The target is the molybdopterin synthase sulfur carrier subunit from leotiomyceta.

Target sequence: MNKNSMYYLNHIASALMVVMISAKVPAGHFKILYFASAASYTSKDYDVLPAPLPIAELFRTLEERYAGMESKVLGSCLVTVNLVYVDMPENADESEFVIKDGDEVAIIPPVSSG

Starting minibinder: SRRERMIRRLERLERKMDRVADKIEEKLRKKGDNPETDRLIGSQLETVDELLAAKAAEIVADYLQ

Predicted structure:
Amino acid sequence: MNKNSMYYLNHIASALMVVMISAKVPAGHFKILYFASAASYTSKDYDVLPAPLPIAELFRTLEERYAGMESKVLGSCLVTVNLVYVDMPENADESEFVIKDGDEVAIIPPVSSG
Amino acid sequence: SRRERMIRRLERLERKMDRVADKIEEKLRKKGDNPETDRLIGSQLETVDELLAAKAAEIVADYLQ
């Protein structure tokens, strides 16, 4: 019990800044959270982007906003939508998944890759 | 109660994050069973822990409201 409380407190201190920054999302949009090198590359903890967006278009959309992001960060990252792991398709034709209004996307690169 | 609701939300979060971690290990283990792959999986799971912490903090903050 006390060990579990200490672990939560340590993580809560870091995570509260992320949660506070990303409090509101307007209708017609989704929220995208950046961790590790994605946060460093964008200089942001999150973005609010127009929905719907096919998952296959996500990386291209991010590249348009952050030049070089695809080669520098996104090639080594994994993606979740609403806390569910999503395999990124190689081609738009291969994807049926659409990020919807109110969805939350997370970009999770490995910690040690810059 | 509000406390029981918070505990259930944390339990659901933990189950979701366990499934994410399992999928990540499954995908990355395709590169082989070796120390390099072990290190990559560990590094990826560290970022998953950051996501878990962020979502847990959100649940706790809502309860402490």

All structures and binding effects here are computed predictions, not laboratory measurements.

What does S43N do in the binder's second helix?

Result: Predicted affinity holds level, and the starting sequence remains the working design. Ser43 rests against the target's Pro110 and shares a backbone-to-backbone hydrogen bond with its Val111. Asparagine keeps that bond and adds packing and another hydrogen bond to Val111, but leaves Pro110, perhaps an even trade.

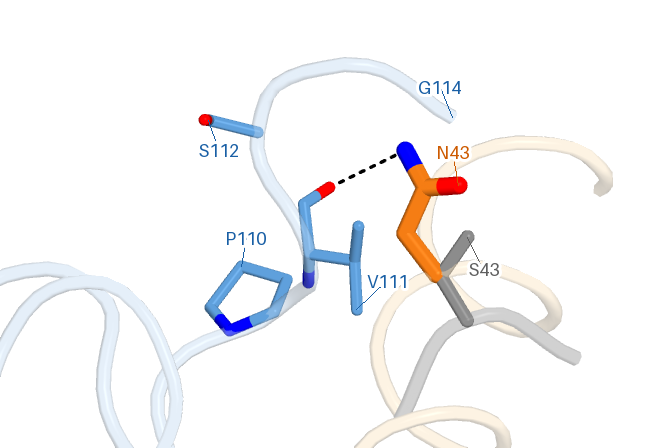
S43N beside target Pro110, Val111 and Ser112, with the old side chain gray, the new one orange and the target's residues blue. Throughout, dashed lines are the polar contacts of just the one model drawn; the discussion ignores those that don't recur across predictions.

How does A57G fare, further along that helix?

Result: The calculation sees little difference, so the swap is dropped. Ala57 has no lasting partner on the target, and glycine only grazes target Ala15 and Val19.

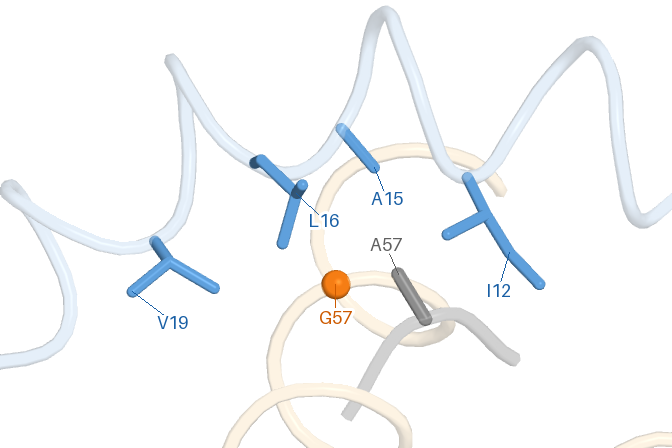
A57G with target Ile12, Ala15, Leu16 and Val19.

What about E58Y, one position on?

Result: It is predicted to bind more weakly. Glu58 makes no stable contact, whereas tyrosine lies against target Val18, Ile21 and Ser22. Meanwhile, binder Leu51 loses target Ala106, and binder Gln44 moves its hydrogen bond from the backbone of target Ile108 to that of Ser76. The new packing may come at the expense of the central fit.

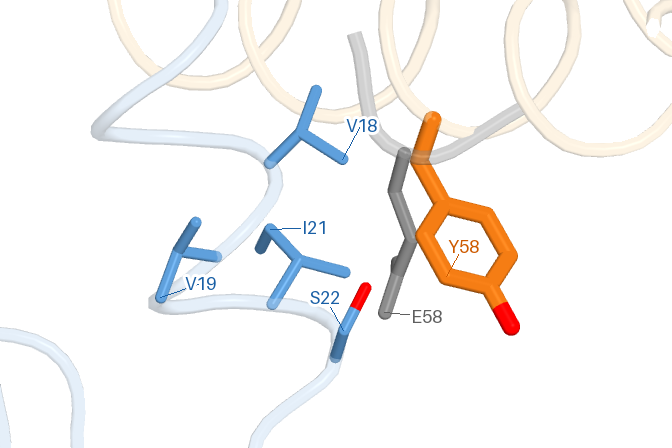
E58Y with target Val18, Val19, Ile21 and Ser22.

What happens when E50I replaces an acid with a branched hydrocarbon?

Result: Predicted affinity falls. Like Glu50, isoleucine touches target Phe35 from the second helix, and it also reaches target Met17. Binder Leu51 again loses target Ala106, which may outweigh the addition.

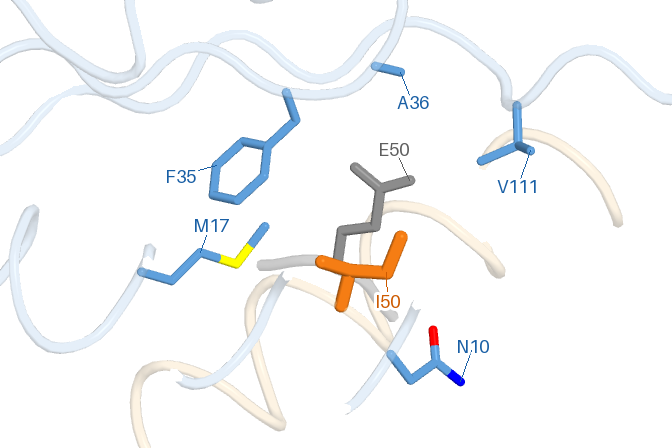
E50I with target Met17, Phe35, Ala36 and Val111.

How does the second helix take K55Q?

Result: The swap is strongly disfavored by the calculation. Lys55 lies against target Leu83 and forms a salt bridge with target Glu104. With neutral glutamine, the binder cannot be placed reliably, suggesting that the charge pair helps anchor it.

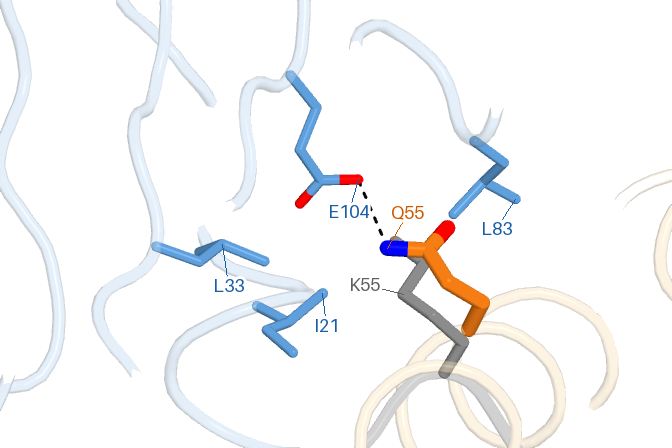
K55Q with target Ile21, Leu33, Leu83 and Glu104.

What follows from V60G, near the binder's C-terminus?

Result: The modelled interaction is about as strong as before, and valine stays. Neither residue holds a consistent contact with the target in this round.

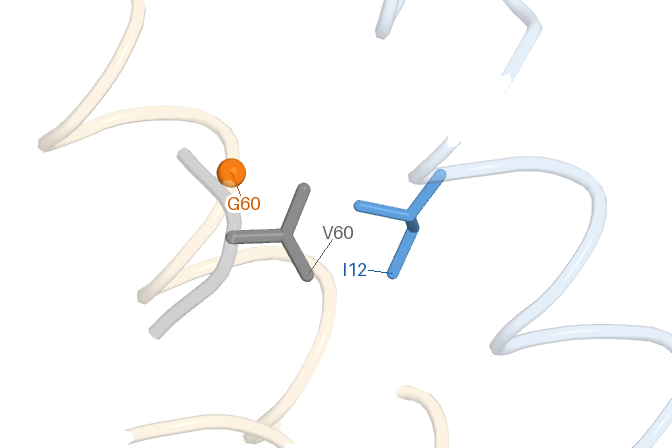
V60G with target Ile12.

What is the effect of L51Y, midway along the second helix?

Result: It comes out behind in the prediction. Leu51 nestles among target Phe35, Leu83 and Ala106. Tyrosine keeps these, adds target Ile21 and Leu33, and hydrogen-bonds to target Glu104, but binder Glu50 loses its contact with Phe35. The larger, more polar ring may suit this hydrophobic patch less well despite touching more of it.

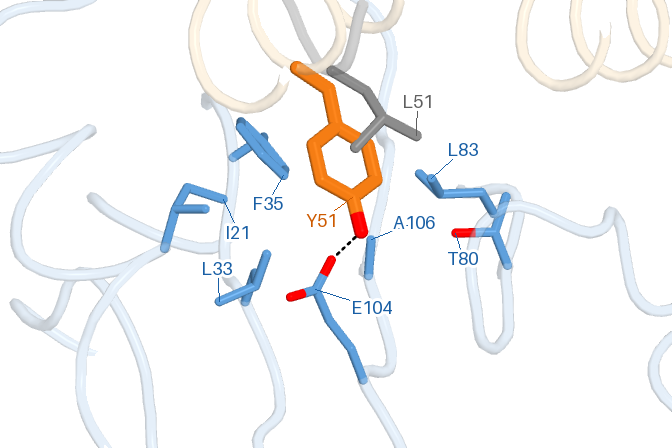
L51Y with target Leu33, Phe35, Leu83, Glu104 and Ala106.

And A54E, a helical turn later?

Result: The modelled interaction gets weaker. Ala54 has no regular target partner, while glutamate skims target Leu33 and Phe35 and the binder shifts position. A charge is probably unwelcome beside those nonpolar side chains.

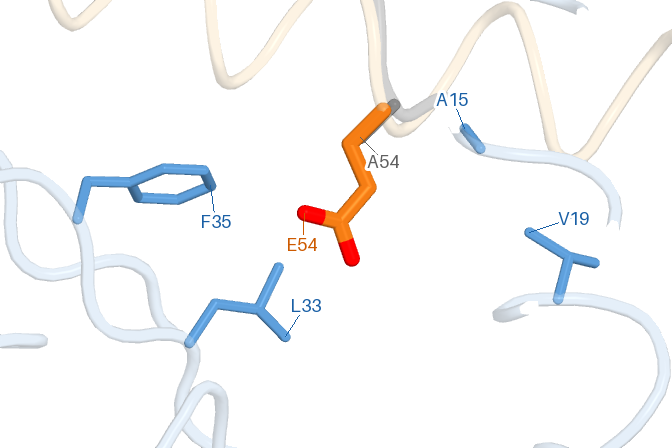
A54E with target Ala15, Val19, Leu33 and Phe35.

Back at binder position 43, how does S43R compare?

Result: It is predicted to bind more tightly and becomes the working design. Arginine keeps serine's contact with target Pro110 and its backbone bond to target Val111, adding packing and another hydrogen bond to Val111. Binder Ala54 also meets target Phe35, although binder Glu58 now sits near the like-charged target Glu104. Arginine's length may be what helps, since it spans Pro110 and Val111 together, as asparagine does not.

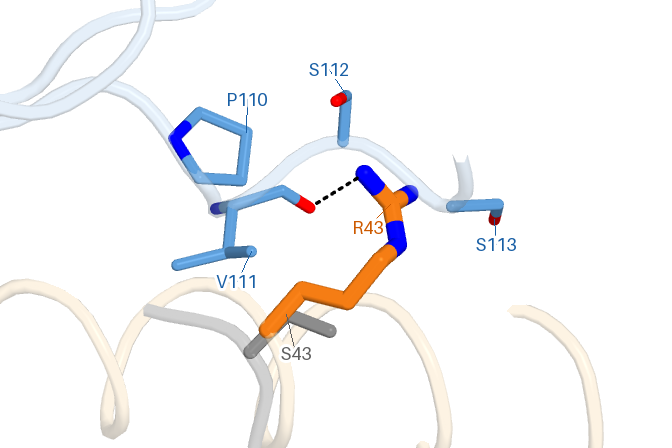
S43R with target Pro110, Val111, Ser112 and Ser113.

What does E14D do in the binder's first helix?

Result: Predicted binding is essentially unchanged, and the swap is not kept. Glu14 has no firm contact, and the shorter aspartate merely brushes target Asn2.

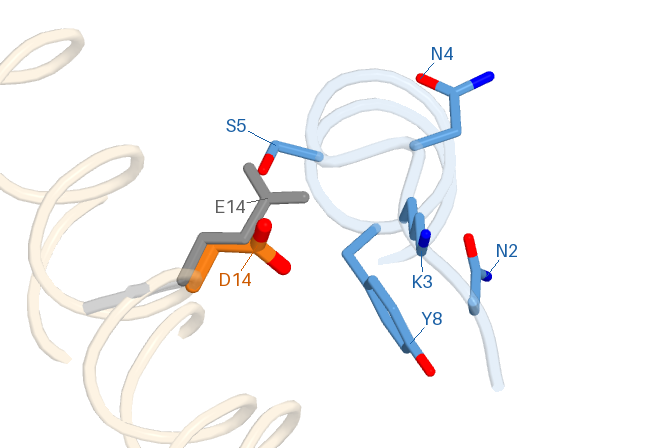
E14D with target Asn2, Lys3, Asn4 and Tyr8.

What if R43E reverses the charge at binder position 43?

Result: Predicted affinity drops, so arginine stays. Glutamate retains target Pro110 and the backbone-to-backbone bond with target Val111, and hydrogen-bonds to target Ser112. It gives up arginine's other Val111 contacts, and binder Ala54 leaves target Phe35. These losses may matter as much as the charge.

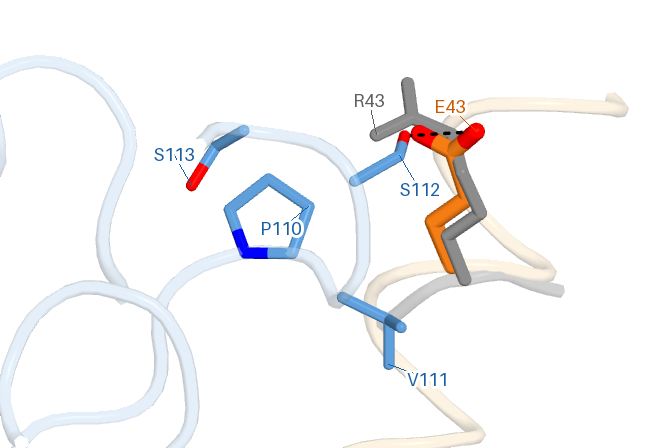
R43E with target Pro110, Val111, Ser112 and Ser113.

How does K27N play out in the first helix?

Result: The variant is predicted to bind far more weakly. Lys27 leans on target Tyr85 and forms a salt bridge with target Asp87, while asparagine scarcely reaches Tyr85 and loses the bridge. The binder shifts, parting its Val20 from target Thr80 and its Ile24 from Tyr85, and breaking the backbone pairing of its Arg43 with target Val111. This lysine appears to hold both helices in register with the target.

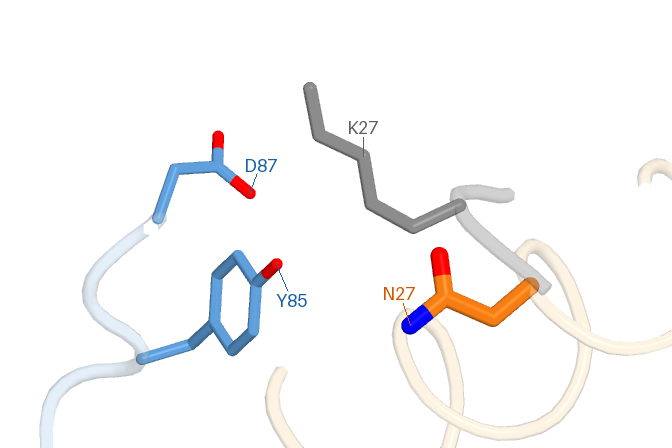
K27N with target Tyr85 and Asp87.

What comes of Q44E, which turns an amide into an acid?

Result: It lands far behind in the prediction. From the second helix, Gln44 contacts target Leu78 and Pro110 and hydrogen-bonds to the backbone of target Ile108. The variant yields no trustworthy bound structure. A likely reason is that glutamate, though similar in size, cannot donate a hydrogen bond to a backbone carbonyl and brings charge into nonpolar surroundings.

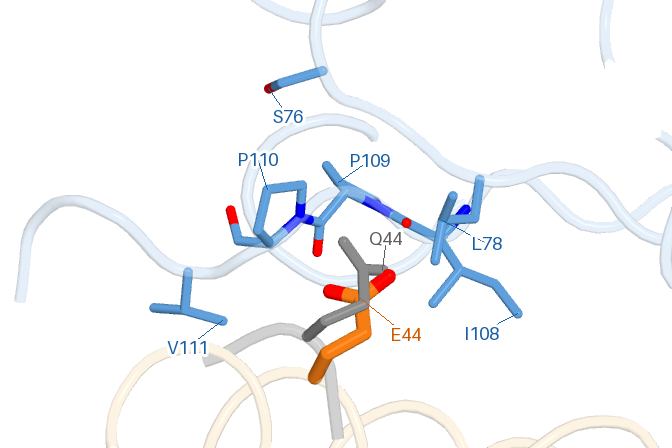
Q44E with target Ser76, Leu78, Ile108 and Pro110.

Where does L10F, early in the first helix, leave the design?

Result: The calculation has no real preference, and leucine remains. Phenylalanine reaches target Tyr8 where Leu10 has no settled contact, but this peripheral packing seems to add little.

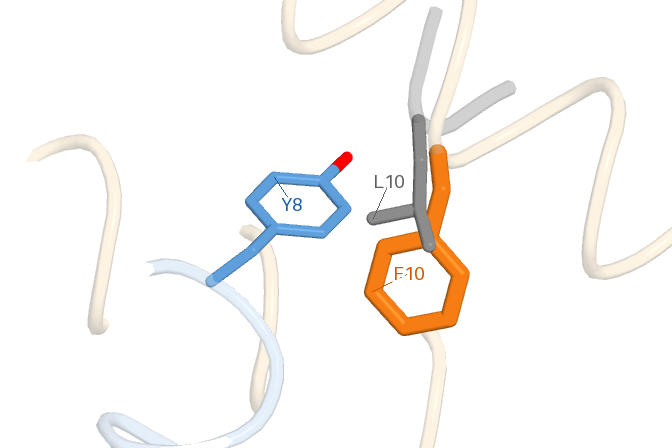
L10F with target Tyr8.

How does the calculation treat E58I in the second helix?

Result: It is heavily disfavored. In the working design Glu58 lies near target Glu104, so removing its charge might be expected to ease repulsion. Yet isoleucine leaves the binder without a dependable placement. The contacts do not explain this, though tyrosine also fares worse than glutamate here.

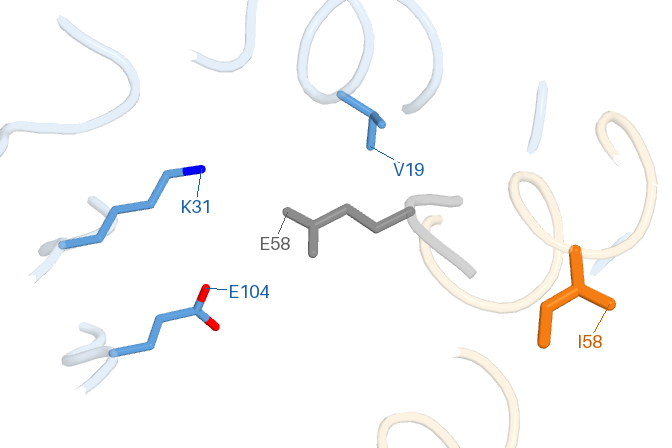
E58I laid onto the working design's pose, with target Val19, Lys31 and Glu104.

What about L13F in the first helix?

Result: Predicted affinity falls sharply. Leu13 only brushes target Leu83, and phenylalanine presses against it. Binder Lys27 gains a hydrogen bond to target Tyr85, but binder Val20 and Ile24 lose target Thr80 and Tyr85, respectively. The ring may lever the helix away from those partners.

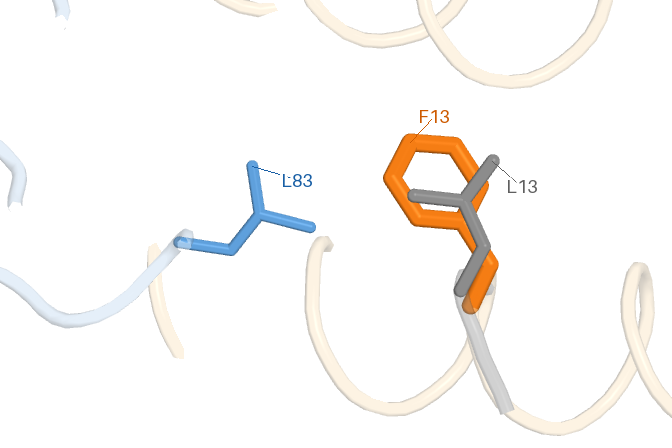
L13F with target Leu83.

What happens with Q44H in the second helix?

Result: The modelled interaction gets stronger, and the swap joins the working design. Histidine keeps glutamine's packing with target Leu78 and Pro110 and extends it to Ile108 and Pro109. Its hydrogen bond goes to the backbone of target Ser76 instead of Ile108, while binder Thr47 loses one to the backbone of target Val111. The ring plausibly fills this site better and, unlike glutamate, can still donate a hydrogen bond.

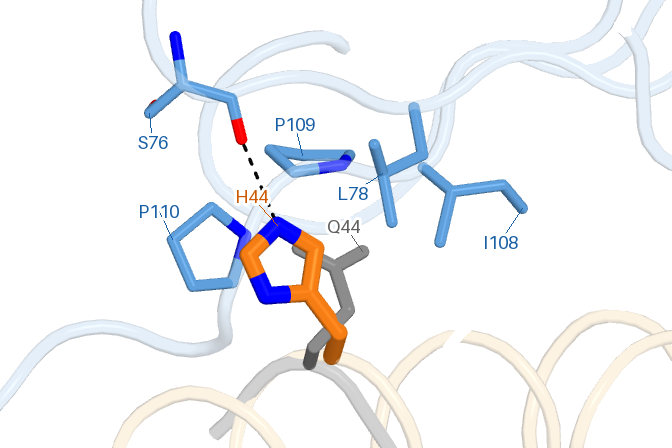
Q44H with target Ser76, Leu78, Ile108, Pro109 and Pro110.

The best design overall carries S43R + Q44H and is predicted to bind far more tightly than the start: SRRERMIRRLERLERKMDRVADKIEEKLRKKGDNPETDRLIGRHLETVDELLAAKAAEIVADYLQ

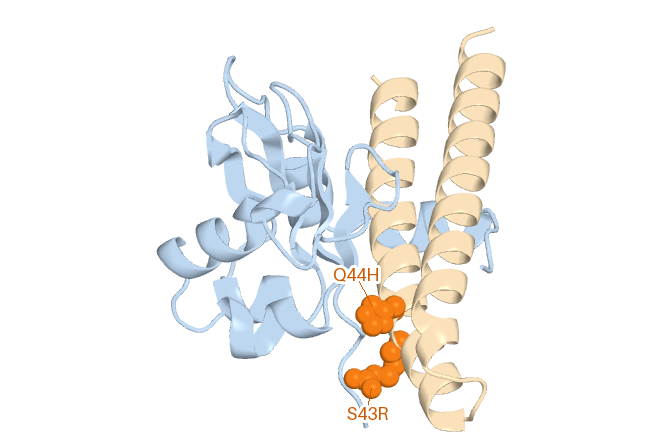
The final complex, with the target pale blue, the binder pale orange and the side chains changed by S43R + Q44H as orange spheres.

What does this target want from a binder?

The predictions favor a close fit along the target's Ile108 to Val111 stretch. Of the residues tried, long-reaching arginine does best at binder position 43, and histidine, which both packs and hydrogen-bonds, does best at 44. Binder Thr47 adds a hydrogen bond to the backbone of target Pro109. The predictions also favor lysines at binder positions 27 and 55, paired with target Asp87 and Glu104.

Between these anchors, the favored design uses moderately sized hydrophobic side chains. Binder Leu51 sits on target Phe35, Leu83 and Ala106, while binder Val20 and Ile24, neither of them varied, cover target Leu78, Thr80, Val84 and Tyr85.

The calculation disfavors neutral amides in place of either lysine, glutamate at binder positions 43, 44 or 54, aromatic bulk at 13 or 51, and the hydrophobic replacements tried for Glu50 and Glu58. It is indifferent to the swaps at 10, 14, 57 and 60. Extra contacts alone do not raise predicted affinity, and the favored swaps add theirs while preserving the salt bridges and the central packing.